A lone tryptophan sat amid the helices of the site we are going to look at, with acidic side chains toward either end and a methionine-bearing loop close by. It belonged to our target, a DUF1844 domain-containing protein from a Marinimicrobia bacterium.

The target sequence was: MALESKLTEQQLFDQLVSSLVHSAWVYLGTMKNPMNDKLEKDLEQASIQIDMLDMIYKRMTGSLSQDEEKFFSENIHALKMNYVEQKNNPNEKNGINSNNNHKEKKS

The starting design, a 63-residue minibinder, was: SEFVAALKRMFASHVRDVRARGSPTADEIVKAALSMLRFELKSFAPEVPEEEIERILEEVAAQ

Backbone model:
């Protein structure tokens, strides 16, 4: 029995997973942080979010629907690709409007 | 619903921003974003029929 009547146990699981993916996008610098509307790249935190998703995926082996299997595999793959890309190009901003001297750090 | 409309706007903005970047990973990120949107619609808007979900995904994918 949930504390809030509008979310089932499945929806709670789905919310947890979705939150991890959204957090990973924010830490990879590919989505603005919805709390402060800023791009906040933090690859260490990004890797933690991706590792948590991967851990959940592995622990749920045999319990996931076909849609859930597709969701996890596609998202983890895309997140890992993005992580590697960001790690290999630390000097460039991975955001919209990247060609802007105003946003460059002082040397 | 308000929730569905907000979800659509968030994902449409994300897809648009990713594509504007021009990165070689953009297609994979968009694919994953559409997979996530489908997942969230099925989970949190169960009243939305499958055909409307597909329409929403097509609209977001067209960004």
């Amino acid at each position: 029995m949930a504390l809030e009547s509008k979310l089932t146990e499945q929806q709670l699981f789905d919310q947890l997973v979705s939150s991890l993916v959204h957090s990973a996008w924010v830490y990879l610098g590919t989505m603005k942080n919805p709390m402060n509307d800023k791009l906040e790249k933090d690859l260490e935190q990004a890797s933690i979010q991706i590792d948590m998703l991967d851990m959940i995926y592995k622990r749920m082996t045999g319990s996931l629907s076909q849609d859930e299997e597709k969701f996890f595999s596609e998202n983890i793959h895309a997140l890992k690709m993005n992580y590697v890309e960001q790690k290999n190009n630390p000097n460039e901003k991975n955001g919209i409007n990247s060609n802007n001297n105003h946003k460059e750090k002082k040397s | 619903s308000e929730f569905v409309a907000a979800l659509k706007r968030m994902f449409a903005s994300h897809v648009r921003d990713v594509r504007a970047r021009g990165s070689p990973t953009a297609d994979e990120i968009v694919k994953a974003a559409l997979s996530m949107l489908r997942f969230e619609l099925k989970s949190f808007a169960p009243e939305v029929p499958e055909e409307e979900i597909e329409r929403i995904l097509e609209e977001v994918a067209a960004q």

All the structures and binding effects here were computed, and it would take experiments to confirm them.

The binder's second helix made most of the contacts, with its M36 against target S18, V21, W25 and F71. Its first helix covered target H22, W25 and M31, and the loop between the two reached target M81 and E85. Every swap was made in the binder, on the running best of the moment.

We begin with F44Y, on the second helix, where phenylalanine rested against target Q11, D14 and Q15. The predicted outcome was a loss of binding. Tyrosine kept only Q15, and the backbone hydrogen bond between binder S43 and target Q11 disappeared. The added hydroxyl may have unsettled this end of the helix, at least with these neighbours.

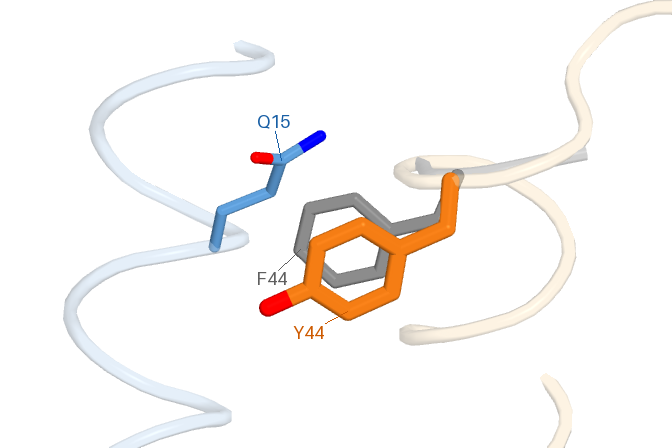
F44Y beside target Q15, with the old binder laid onto the new pose, the old side chain gray, the new one orange and the target's residues blue. Only one of the repeated predictions is pictured each time, with dashes for its possible hydrogen bonds; some don't hold up in repeat predictions, and the text doesn't count them.

S23Y replaced a loop serine that hydrogen-bonded to target E85. Following this swap, the binder was predicted to bind far more weakly. It could not be placed reliably on the target, so we can only infer that a large ring suited this loop poorly.

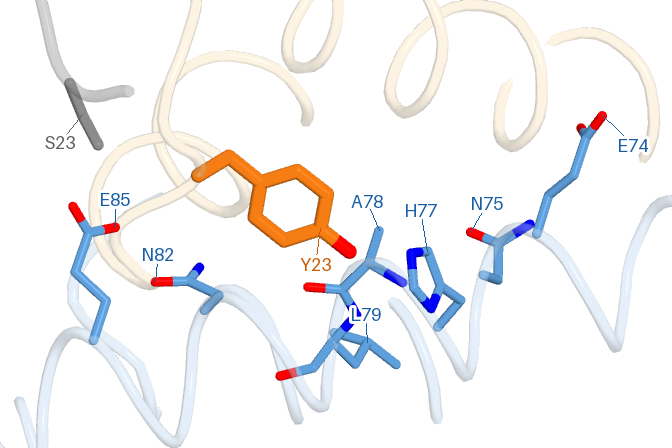
S23Y laid onto the earlier design's pose, near target A78, N82 and E85.

D17Y changed a first-helix aspartate that had no consistent partner on the target. Modelled binding under D17Y was severely impaired, and no dependable arrangement of the complex emerged. The starting contacts did not explain this, though added bulk or lost charge might have mattered.

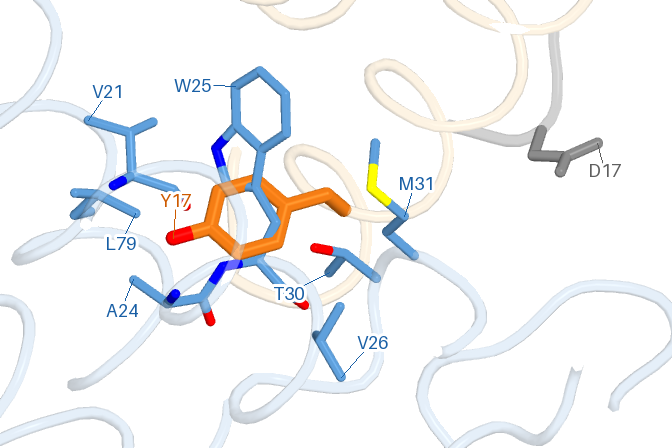
D17Y laid onto the earlier design's pose, with target W25, T30 and M31.

K42A shortened a second-helix lysine, likewise without a lasting target contact. With K42A, the modelled binder appeared to bind much less tightly, and its position became uncertain. Again the contacts gave no explanation. Perhaps the positive charge had complemented target D14 and D67 from a distance.

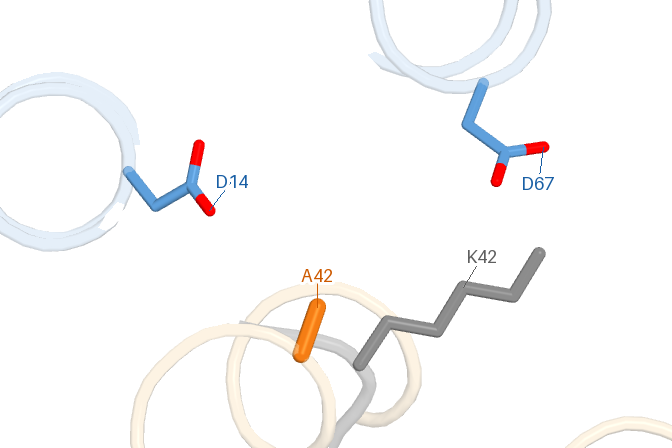
K42A with target D14 and D67.

F39D put an acid in place of a second-helix ring that lay against target D14 and F71. The computed outcome was a loss of binding. Aspartate still touched F71 but no longer D14, and binder T25 lost its packing against target E85. A small carboxylate probably covered F71 poorly while being repelled by D14.

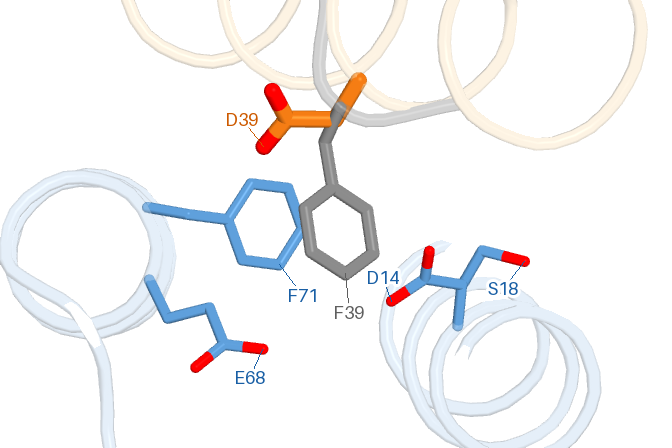
F39D among target D14, S18, E68 and F71.

F39S exchanged that same ring, with its contacts to target D14 and F71, for a small neutral side chain. Following the swap, the binder was expected to bind far more weakly, and it found no convincing fit. Since serine carried no charge, repulsion could not explain both results. The likelier common cause was the missing hydrophobic ring.

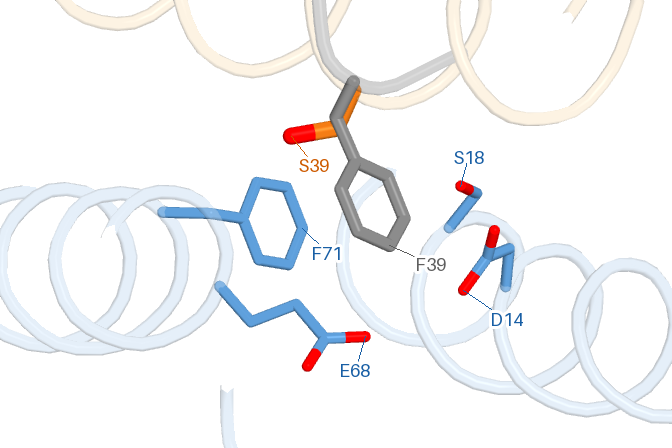
F39S laid onto the earlier design's pose, near target D14 and F71.

I29N+F39D+S43A ran along the second helix. Binder I29 had touched target N82, F39 had met target D14 and F71, and S43 had hydrogen-bonded to target Q11 and D14. Predicted binding under these swaps was greatly impaired, with no trustworthy structure to inspect. The drop exceeded that of F39D alone, suggesting a further cost from one or both companions.

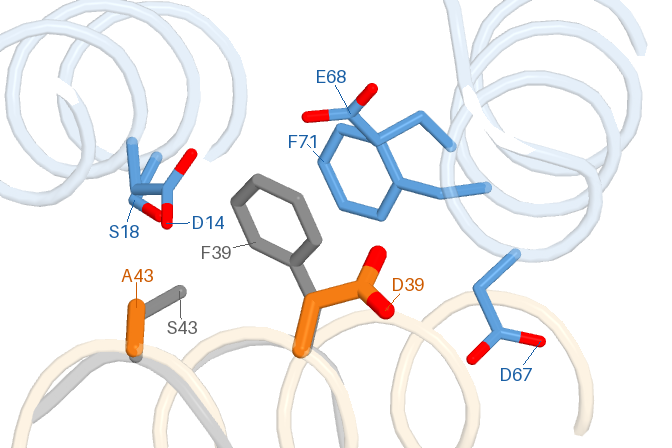
S43A and F39D laid onto the earlier design's pose, with target D14, D67 and F71.

In R21K+S43Q+F44Y, the first-helix arginine had only grazed target T30, Q86 and N94, while binder S43 and F44 had together engaged target Q11, D14 and Q15. With these swaps, the modelled binder appeared to bind about as tightly. Lysine brushed Q86, glutamine leaned on D14 without serine's hydrogen bonds, and tyrosine touched Q15. The cost of F44Y thus seemed to depend on its company. The starting design remained the running best.

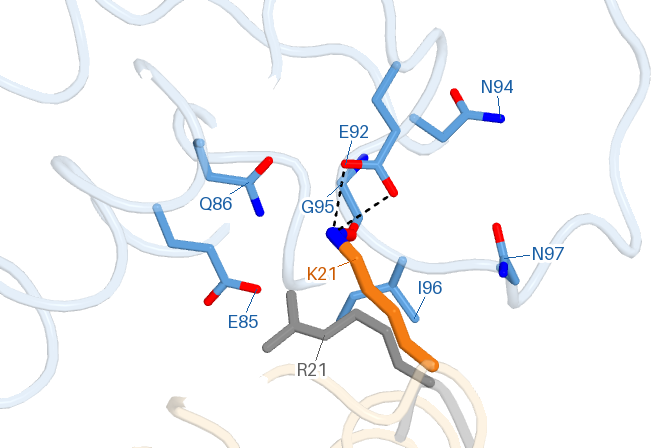
R21K with target E85, Q86 and N94.

H14L changed a first-helix histidine that sat against target W25 and M31. The predicted outcome was a gain in binding, and this variant became the running best. Leucine kept the M31 contact, while target W25 traded binder F11, A33 and M36 for binder I29. A nonpolar side chain plausibly suited the methionine, although the wider repacking may have mattered as much.

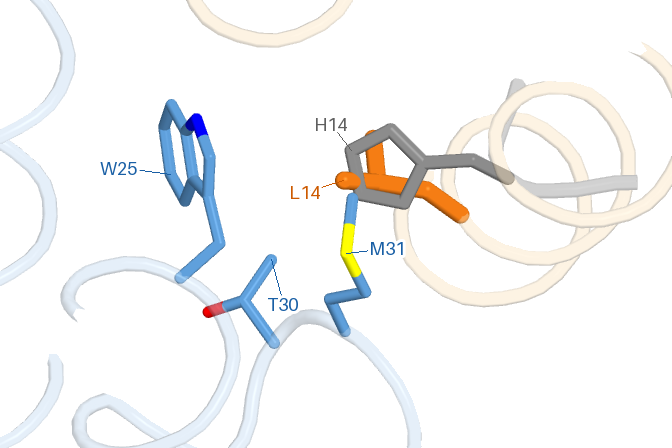
H14L beside target W25, T30 and M31.

On that background, F44Q replaced the ring then touching target D14 and Q15. Following F44Q, the binder was predicted to bind about as strongly as before, and the swap was not kept. Glutamine made no persistent contact, so the ring's packing was apparently dispensable in this setting.

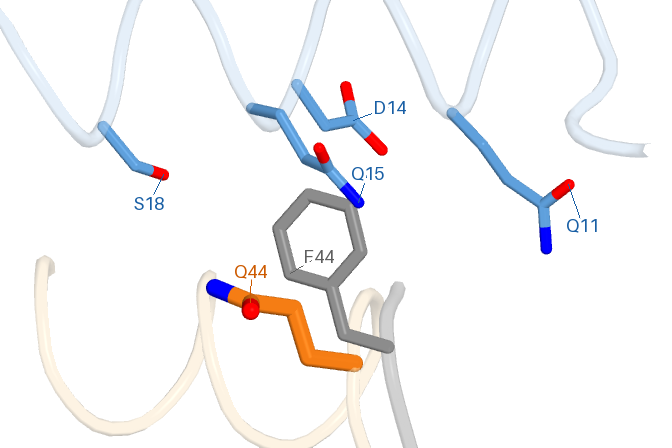
F44Q with target Q11, D14, Q15 and S18.

I29V trimmed a carbon from the isoleucine lying against target W25 and N82. Computed binding under I29V was improved, making H14L+I29V the running best. Valine held both contacts, and binder T25 gained a hydrogen bond to target N82 and a backbone hydrogen bond with target E85. The smaller branched side chain may have let the neighbouring loop settle closer.

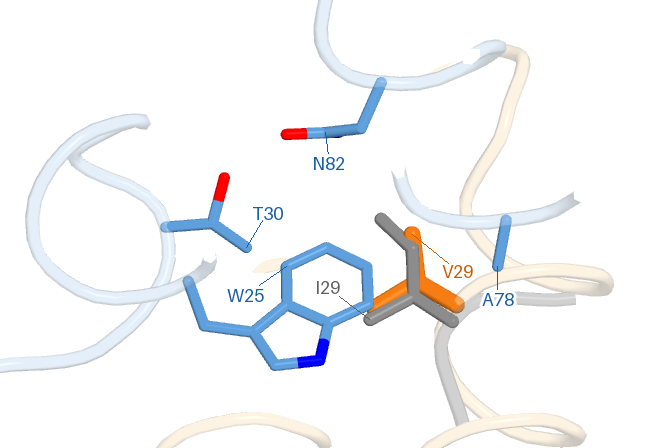
I29V among target W25, T30, A78 and N82.

R21H replaced the arginine that was now skimming target G29, T30 and Q86. With R21H, the modelled binder appeared to bind less tightly, so arginine stayed. Histidine did pack against target E92 and hydrogen-bond to it, a reminder that a new bond need not mean a better design. Since lysine had been tolerated in combination, length and positive charge may have counted for more.

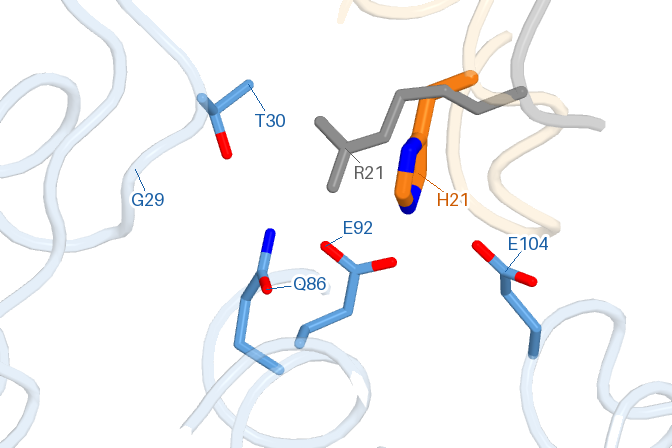
R21H with target G29, T30, Q86 and E92.

V29F+A32R+F39Y enlarged second-helix residues: the valine against target W25 and N82, the alanine against target N75, and the phenylalanine against target D14 and F71. The predicted outcome was a large loss of binding, with no credible docked arrangement. Crowding between the helices seemed likely, but no single swap could be blamed.

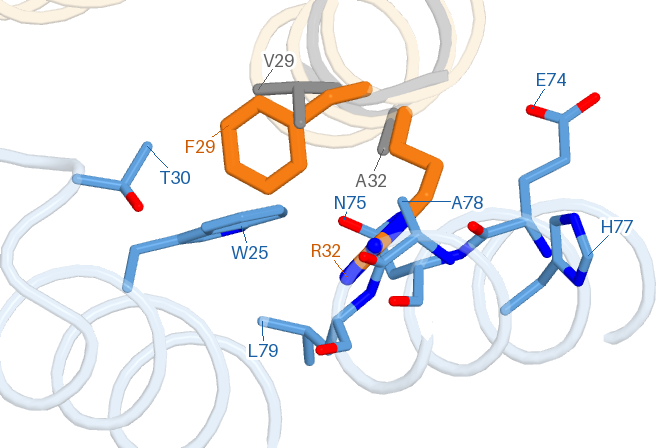
A32R and V29F laid onto the earlier design's pose, near target W25, N75 and A78.

A32M+M36F+F39I altered that same alanine and phenylalanine, along with the methionine nestled among target S18, V21, H22 and F71. Following these swaps, the binder was expected to bind much more weakly, and its placement was unresolved. Bulk at 32, a rigid ring at 36 or branching at 39 could each have spoiled a close fit.

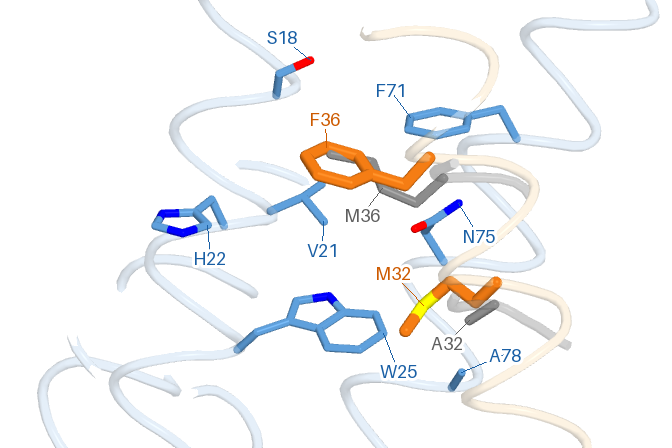
M36F and A32M with target V21, H22, W25, F71 and N75.

L7K+L14H+S23G changed a first-helix leucine with no regular target contact, the leucine against target T30 and M31, and the serine bonded to target E85. Predicted binding under this combination was improved, and it became the running best. The new lysine only brushed target H22, histidine kept T30 and M31, and glycine just reached E85.

Elsewhere, binder D17 gained a salt bridge to target K32, while binder R21 hydrogen-bonded to the backbone of target T30 and lay against target L39. Binder M10 left target H22 and M31, and binder F11 also left M31. Perhaps a more flexible loop let the first helix shift, but the swaps came together, so none could take the credit alone.

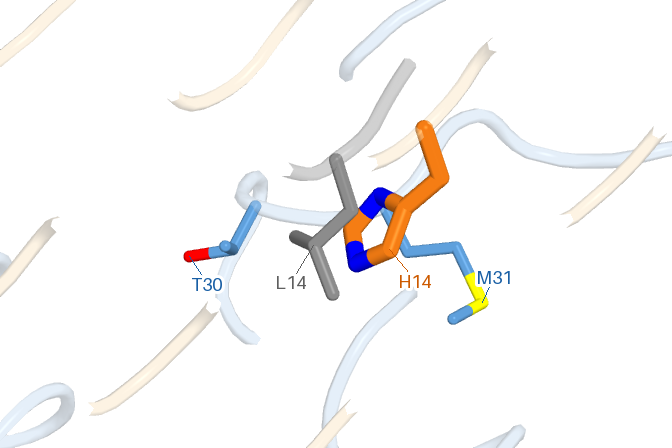
L14H beside target T30 and M31.

F11H+T25W+F44S replaced the ring against target H22, the loop threonine that touched target M81 and hydrogen-bonded to N82 and E85, and the ring against target Q11, D14 and Q15. With these swaps, the modelled binder appeared to bind far less tightly. Histidine scarcely reached H22, serine had no stable partner, and tryptophan lay on M81 and E85 without threonine's hydrogen bonds. Binder R21 also moved its hydrogen bond from the backbone of target T30 to that of G29. Losing the loop's polar network was a plausible cause, though it was not isolated.

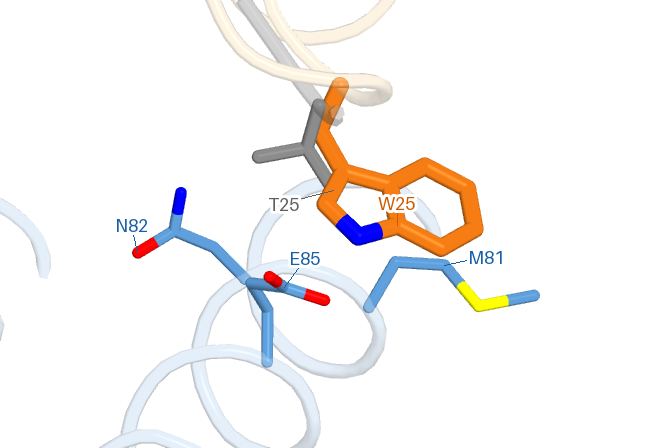
T25W with target M81, N82 and E85.

The overall best therefore carried L7K+S23G+I29V, with position 14 back at histidine, and was predicted to bind far better than the start.

Its sequence was: SEFVAAKKRMFASHVRDVRARGGPTADEVVKAALSMLRFELKSFAPEVPEEEIERILEEVAAQ

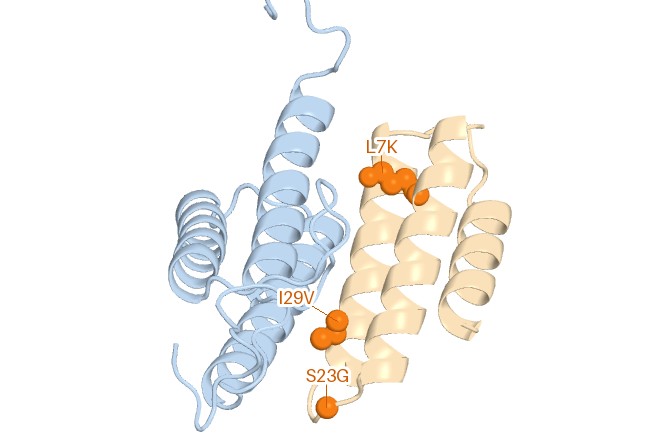
The whole final complex, with the target pale blue, the binder pale orange and the side chains that differ from the start as orange spheres.

So what did this target want from a binder? The predictions favored a close-fitting, nonpolar second helix, with M36 against target V21, H22 and F71, an aromatic F39 over target F71, and compact V29 and A32 beside target W25. Polar contacts surrounded that core: binder T25 to target N82 and E85, binder E40 to target H22, and binder S43 to target Q11 and D14. On the first helix, they favored an acid at 17 facing target K32 and a long basic residue at 21 near target T30. Position 14 could take leucine or histidine, and the needs of 44 depended on context.

The things to avoid, by these predictions, were small polar residues at binder position 39, tyrosine at 17 or 23, cutting K42 back to alanine, and several bulky swaps at once along the second helix.